# Tuning a nanobody against a molybdopterin synthase sulfur carrier subunit

The target, the molybdopterin synthase sulfur carrier subunit from Anaerolineae: MKIKVTLYYHLKEKAGTGSLEIDVPEKATIKDLKGMLEARFPALRTHLDNIMILMDKKIVLDEDVLKENAEVAFLTPVGGG

The starting binder, a nanobody (VHH): EVQLQASGGGFVQPGGSLRLSCAASGATSSIYAMGWFRQAPGKEREFVSAIKLYGGESHYYADSVKGRFTISRDNSKNTVYLQMNSLRAEDTATYYCAWRDVFGSPDEYDYWGQGTQVTVSS

In silico complex, binder last:
Amino acid sequence: MKIKVTLYYHLKEKAGTGSLEIDVPEKATIKDLKGMLEARFPALRTHLDNIMILMDKKIVLDEDVLKENAEVAFLTPVGGG
Amino acid sequence: EVQLQASGGGFVQPGGSLRLSCAASGATSSIYAMGWFRQAPGKEREFVSAIKLYGGESHYYADSVKGRFTISRDNSKNTVYLQMNSLRAEDTATYYCAWRDVFGSPDEYDYWGQGTQVTVSS
């Protein structure tokens, strides 16, 4: 199933793109998507931990299941954390 | 269950400031993050800002508001604030406070409080 991914700020720089589409297995989770992105863009390794993620404009966690054609945004914090 | 109360909206001229408040009550010990989304007439709801509370505090902003809006938390209260400066006509929207639990799925919880209207117009 297809997922639209948006990468913010330094994640965009490290991946070389701010947006992409990626095919994931059915019932894949946010955690699975992170692993696939890190495999495709090795420069993202360790940079997707402990950041806030939105799926279809809702705050989501690693265990949440992806939906077909979901829009997933990987945000980066400003200060703190 | 967490209950959210958003307040602080109003009418303001371009360049003006407003401060929104979102107070959380109920089973608040499990909140992962609280944030703000907005929806203007004829547009889809969009992310504005959030503060992650669980596992160390961190702050997040949409590109369109970064540098103009500041999200903060009162450590003695379950309340987050959105200080909105340098307001523009495009900031006109209903602003919704939202939350995410450390448990459950996004489909199992009401992640939205009541909206508060912000109108920026001369």

The site lay mostly on loops. Target residues M52, L54, I59, V60 and L61 offered hydrophobic surface, interspersed with polar N50 and charged K57, K58 and D64, while Y9 and the stretch from L75 to V78 extended the site. The nanobody met it with its framework and all three binding loops, CDR1 to CDR3. Numbering runs sequentially along each chain and follows no antibody scheme.

All structures and shifts in binding here were computed, not measured. Each trial changed the best design so far, called the template.

## Trial 1: Y32D

Y32D in CDR1 likely made a far poorer binder than the starting design. The tyrosine had rested against target I59 and L61, and with aspartate the binder could not be placed reliably. A short, charged side chain is presumably a poor substitute for an aromatic ring beside two hydrophobic residues. The change was dropped.

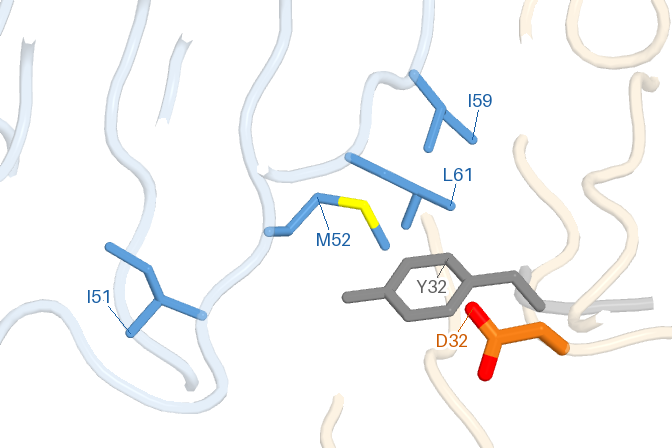
Y32D near target I59 and L61, with the old side chain in gray, the new one in orange and target residues in blue. Here and below, any dashes link polar atoms that lie close in one sampled model; the discussion ignores those that don't recur across predictions.

## Trial 2: A50P, S58N and D107G

Together, A50P, S58N and D107G probably left the binder holding the target far less tightly. In CDR2, A50 had sat against target M52 and S58 had grazed P77, while D107 in CDR3 had formed salt bridges with target K58 and K67. No dependable pose emerged for the variant. Lost charge pairing or backbone strain from proline could be responsible, but the effects could not be separated. The template stayed.

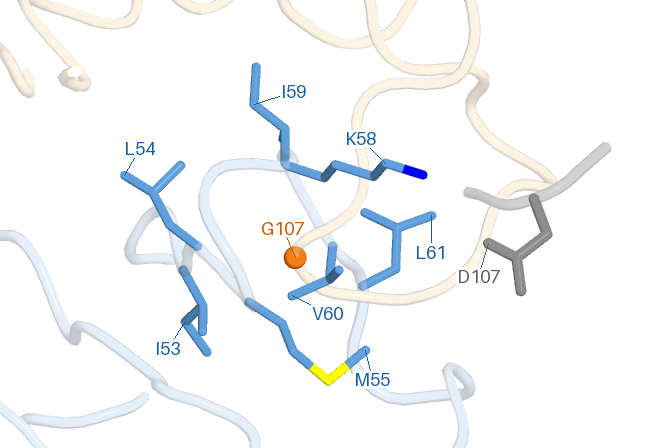
D107G near target K58, I59 and V60, with the variant laid onto the earlier design's pose.

## Trial 3: D101S, P106L and Y109G

The variant with D101S, P106L and Y109G, all in CDR3, was predicted to bind more tightly and became the template. Position 101 still only brushed target L61, and 109 made no lasting contact before or after. Leucine at 106 kept proline's packing against target K58 and V60, though not D64.

In CDR2, binder K52 now packed against target N50, and the backbone of G55 hydrogen-bonded to it. A reshaped CDR3 may have let the whole binder settle differently, but no single change can take the credit.

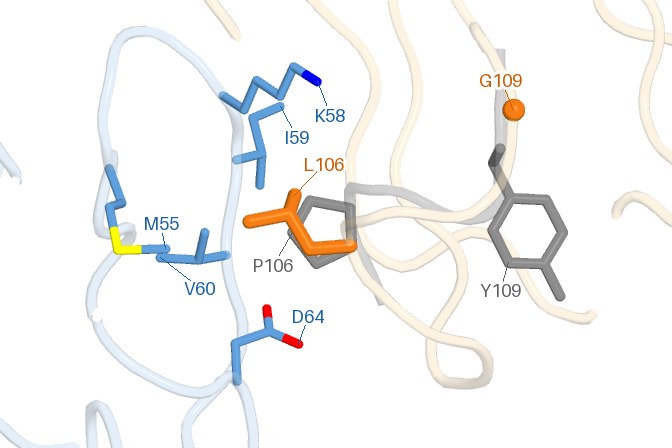
P106L and Y109G with target M55, K58, I59, V60 and D64.

## Trial 4: F103G

Next came F103G, which made little difference to predicted binding. The CDR3 phenylalanine had no stable partner, and glycine only skimmed target L61 and E63, while binder K52 added a contact with target I51. The ring apparently contributed little. The template was kept.

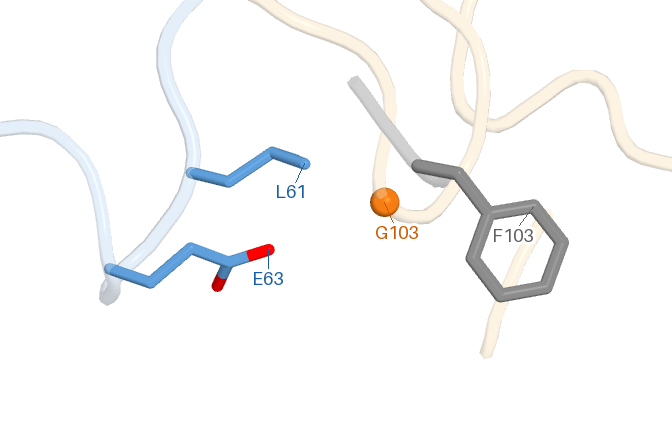
F103G with target L61 and E63.

## Trial 5: V102H

For V102H, the modelled effect on complex formation was about nil. Valine and histidine both made only glancing contact with target L61 and E63, so this CDR3 position may have been too peripheral to use a polar ring. Valine stayed.

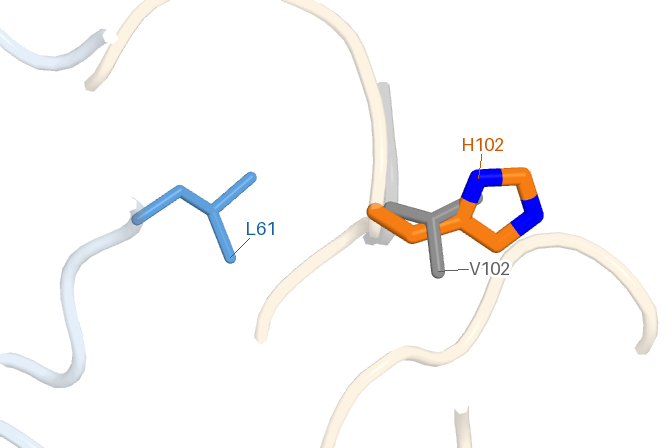
V102H beside target L61.

## Trial 6: K52Q

Carrying K52Q, the modelled complex appeared more stable, and the change was adopted. Glutamine kept this CDR2 position's hydrogen bond to target N50, without lysine's packing. Elsewhere, binder R45 gained a hydrogen bond to the backbone of target K57, the backbone of binder L106 gained one to target D64, and binder A33 eased away from target I59. A shorter, neutral amide may suit an asparagine neighbor, since it can hydrogen-bond without pulling a charge out of water.

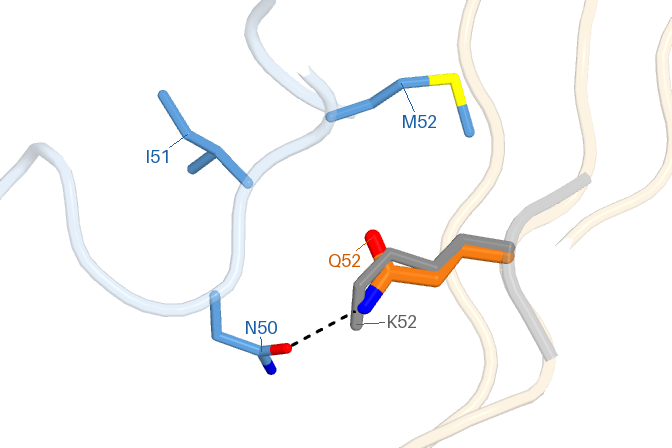
K52Q with target N50, I51 and M52.

## Trial 7: V102I

V102I likely gave a poorer binder than the template and was discarded. Valine had brushed target L61, and isoleucine brushed E63 as well. Farther off, binder A33 and Y111 gained contacts around target I59, but F37 lost its own there, and binder Q52 and G55 lost their hydrogen bonds to target N50. The local contacts do not explain how one extra carbon did this.

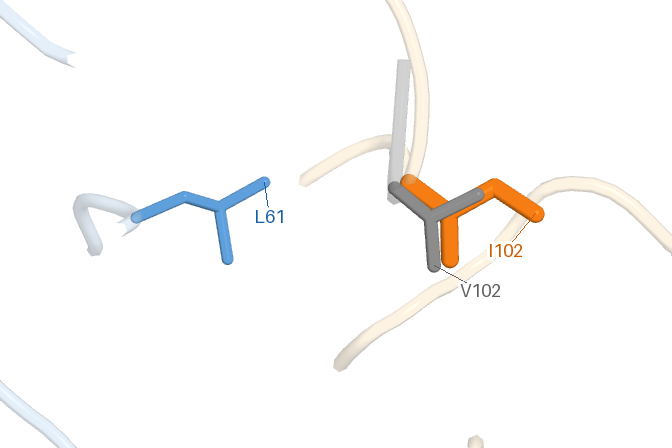
V102I beside target L61.

## Trial 8: G104L

G104L probably loosened binding greatly, so glycine stayed. It had lightly touched target D64 from CDR3, whereas leucine found no lasting partner. Binder F37, R45 and Q52 lost their links to target I59, K57 and N50, respectively. Glycine allows backbone shapes that other residues resist, and the loop may have needed one here.

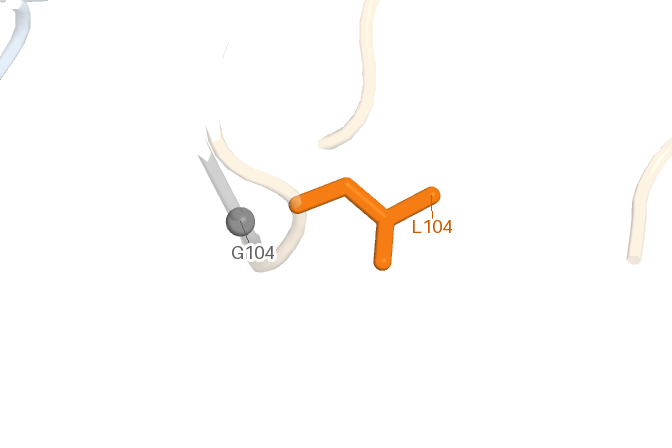
G104L, with no target residue close enough to be drawn.

## Trial 9: Q52R

The Q52R variant was predicted to bind less tightly and was set aside. Glutamine had hydrogen-bonded to target N50. Arginine bonded to that residue's backbone and packed against both N50 and M52, but binder F37, R45 and G55 each lost a contact. With lysine also behind glutamine, a long, positive side chain seemed a poorer fit here.

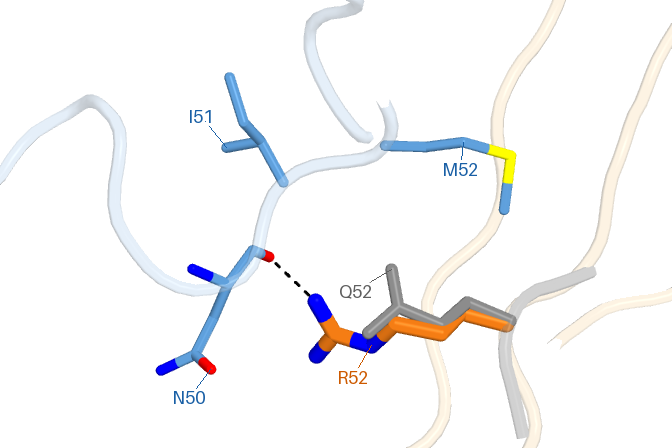
Q52R with target N50, I51 and M52.

## Trial 10: A33Y, L106F and D110Y

Then came A33Y, L106F and D110Y, which together hurt predicted binding badly and were not kept. Y33 in CDR1 pressed on target M52 and I59, which alanine had only grazed. In CDR3, F106 added target M55 and K67 to leucine's contacts, and position 110 went from skimming K58 to packing on K58 and I59 and bonding to the latter's backbone.

Meanwhile, binder Y32 lost target I59, and binder R45 and Q52 lost their hydrogen bonds. The three rings may have crowded out established interactions, though this trial could not assign blame.

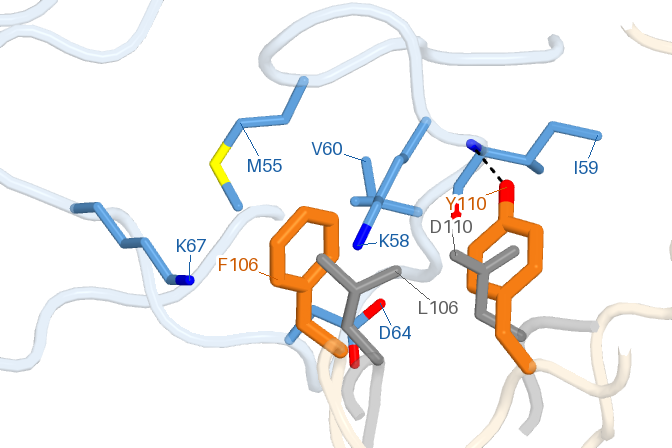
L106F and D110Y with target M55, K58, I59, V60, D64 and K67.

## Trial 11: F103G

F103G, now on the template with Q52, again brought no real computed gain or loss. Glycine lightly touched target L61 and E63, where phenylalanine had held nothing steadily, and binder A33 regained target I59. The template kept F103.

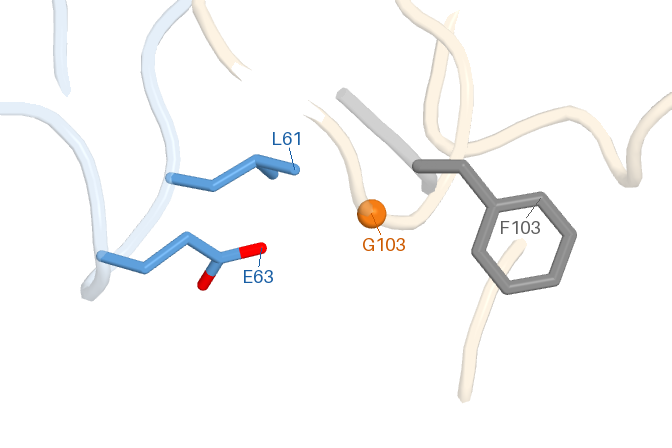
F103G near target L61 and E63.

## Trial 12: L106F

With L106F alone, the predicted complex appeared far less stable. Leucine had packed against target K58 and V60 and bonded to D64 through its backbone. Phenylalanine made no lasting contact this time, and binder F37, R45 and Q52 also lost interactions. A broad, rigid ring seemed not to fit, which may also have contributed to the outcome of trial 10. Leucine stayed.

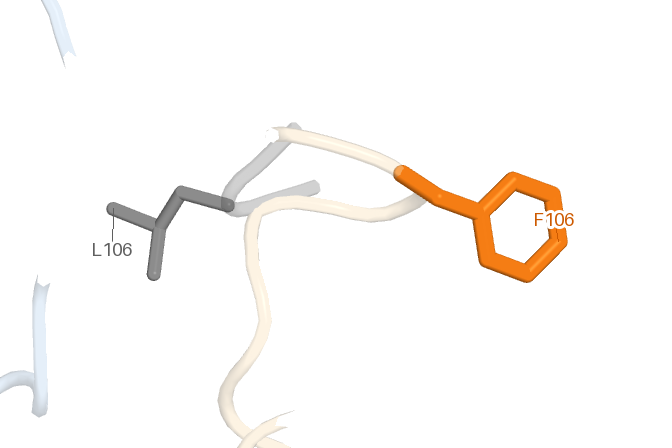
L106F, with the old binder laid onto the new pose and no target residue close enough to be drawn.

## Trial 13: G55A

G55A in CDR2 was likely on par with the template, which was retained. Alanine gave up glycine's backbone hydrogen bond to target N50, and binder Q52 lost its bond there too. Binder A33 and K66 picked up target I59 and V78, respectively. Either that packing compensated, or the bonds to N50 were worth little by themselves.

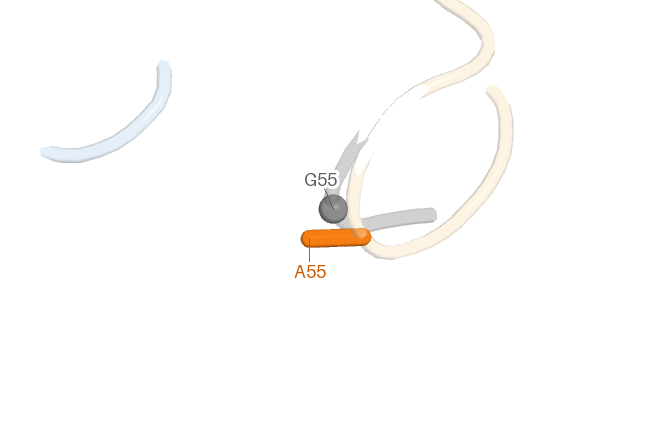
G55A, with no target residue near enough to be drawn.

## Trial 14: D110L

D110L probably tightened the binder's hold, and it was carried forward. Aspartate had scarcely reached target K58, whereas leucine packed against it. Binder K66 also gained packing and a hydrogen bond with target Y9. An acid might look like lysine's natural partner, but lysine's charge sits at the end of a hydrocarbon chain, and leucine plausibly made use of that greasy stretch.

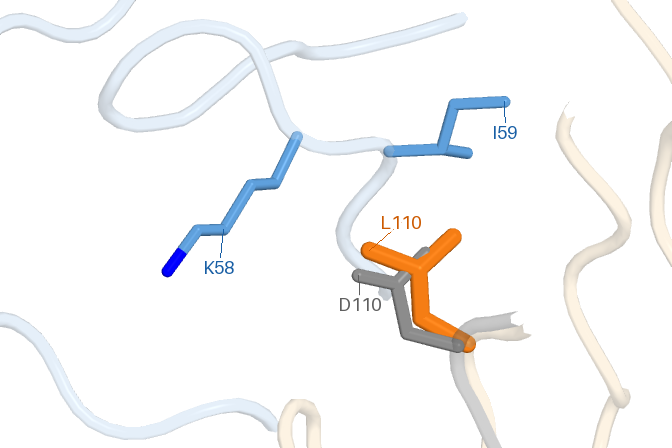
D110L with target K58 and I59.

## Trial 15: Y54G

The Y54G variant was expected to bind about as tightly as the template and was not adopted. This CDR2 tyrosine had only grazed target N50, and glycine had no stable contact. Binder F47 and Q52 gained packing on target M52, and binder A33 on target I59, with no net benefit. The ring seemed dispensable.

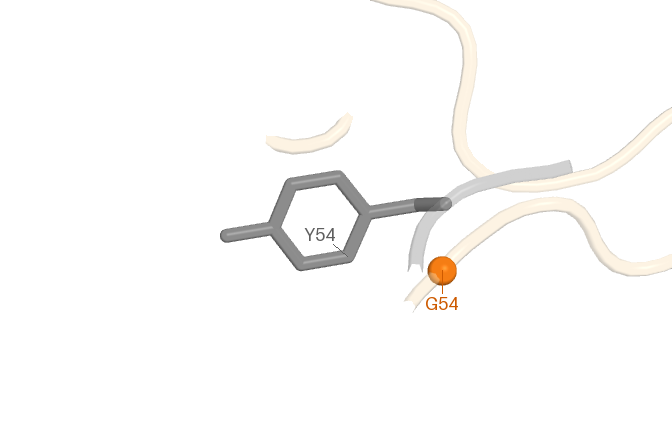
Y54G, with no target residue within drawing distance.

## Trial 16: L110S

L110S came next, and it sharply weakened predicted binding. Serine lost leucine's contact with target K58. Binder F37 came away from target L54 and I59, and binder R45 lost its bond to target K57, although E44 formed a salt bridge there. With both serine and aspartate behind leucine, hydrophobic packing at 110 appeared to matter. Leucine stayed.

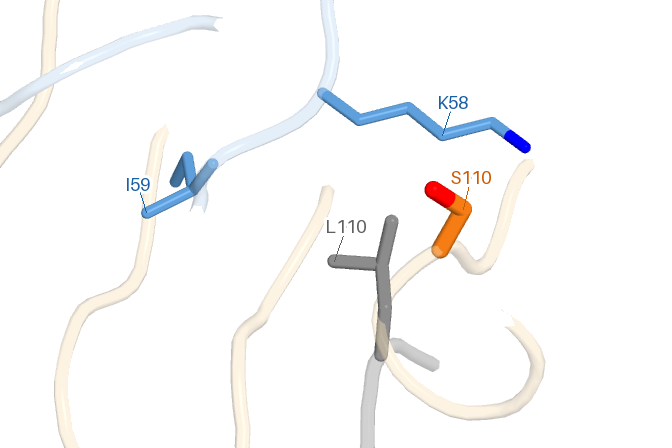
L110S with target K58 and I59.

## Trial 17: G55F

G55F had no clear effect on modelled complex formation, and the template stood. Phenylalanine lay against target N50 in place of glycine's backbone hydrogen bond. As alanine had suggested, this position seemed tolerant of both a side chain and the loss of that bond.

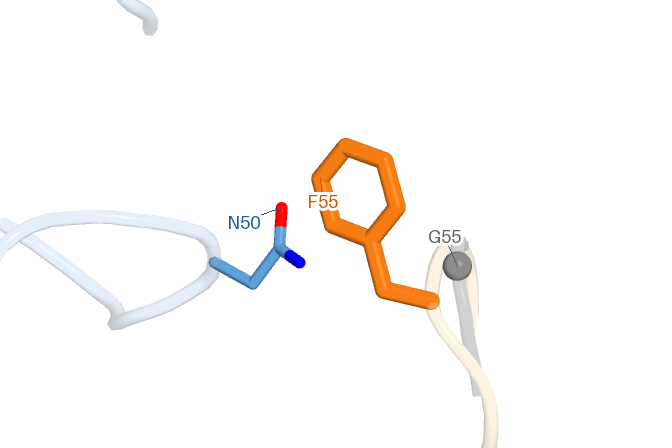
G55F beside target N50.

## Trial 18: L106I

Carrying L106I, the computed complex appeared about as stable as the template, so leucine remained. Isoleucine preserved the packing on target K58 and V60 and the backbone hydrogen bond to D64. The position apparently accepted either branching pattern in an aliphatic side chain of this size.

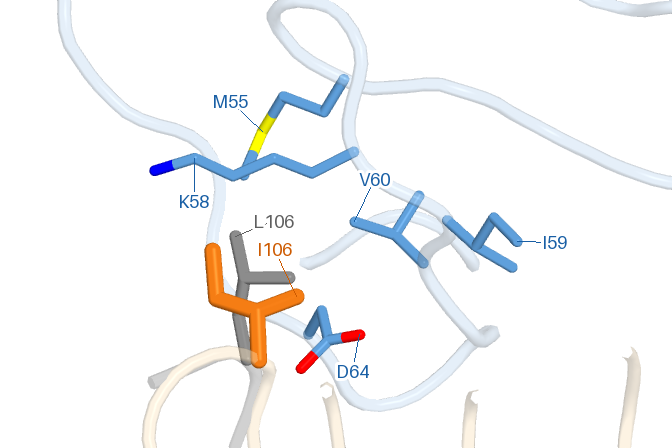
L106I with target M55, K58, I59, V60 and D64.

## The final design

The best design came from trial 14. It carried K52Q, D101S, P106L, Y109G and D110L, and was predicted to bind far better than the start.

Its sequence: EVQLQASGGGFVQPGGSLRLSCAASGATSSIYAMGWFRQAPGKEREFVSAIQLYGGESHYYADSVKGRFTISRDNSKNTVYLQMNSLRAEDTATYYCAWRSVFGSLDEGLYWGQGTQVTVSS

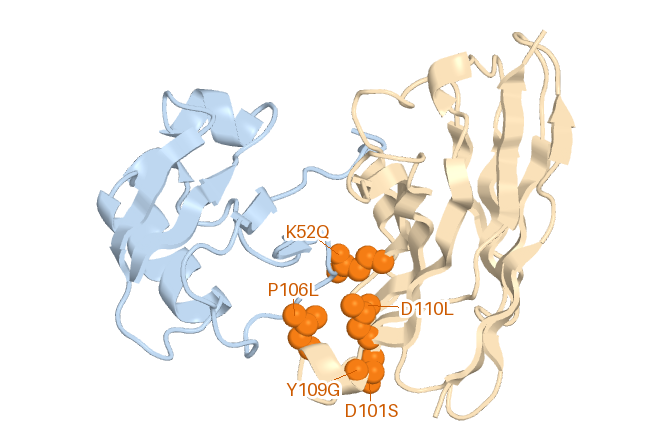
The whole final complex, with the target in pale blue, the binder in pale orange and side chains that differ from the start as orange spheres.

## What this target wants

The predictions favored covering the target's hydrophobic surface. Binder Y32 and R100 lay on target I59 and L61, with R100 also forming a salt bridge to D64. The binder's framework aromatics F37, F47, Y60 and Y61 covered target M52, L54, I59 and L75 to V78. Binder H59 paired backbones with target V78, and binder D63 and K66 hydrogen-bonded to target Y9. Of these positions only Y32 was varied, so the case for the others rests on contacts alone.

Around target K58, the predictions favored medium-sized aliphatic side chains: leucine or isoleucine at binder position 106, and leucine at 110. Beside target N50, they preferred neutral glutamine at binder position 52 to lysine or arginine. Binder positions 54, 55 and 103 tolerated the changes tried.

They disfavored aspartate at 32, isoleucine at 102, leucine in place of G104, phenylalanine at 106 and serine at 110. They also argued against adding bulk just to touch more of the target, since new local contacts often came with losses elsewhere in the interface.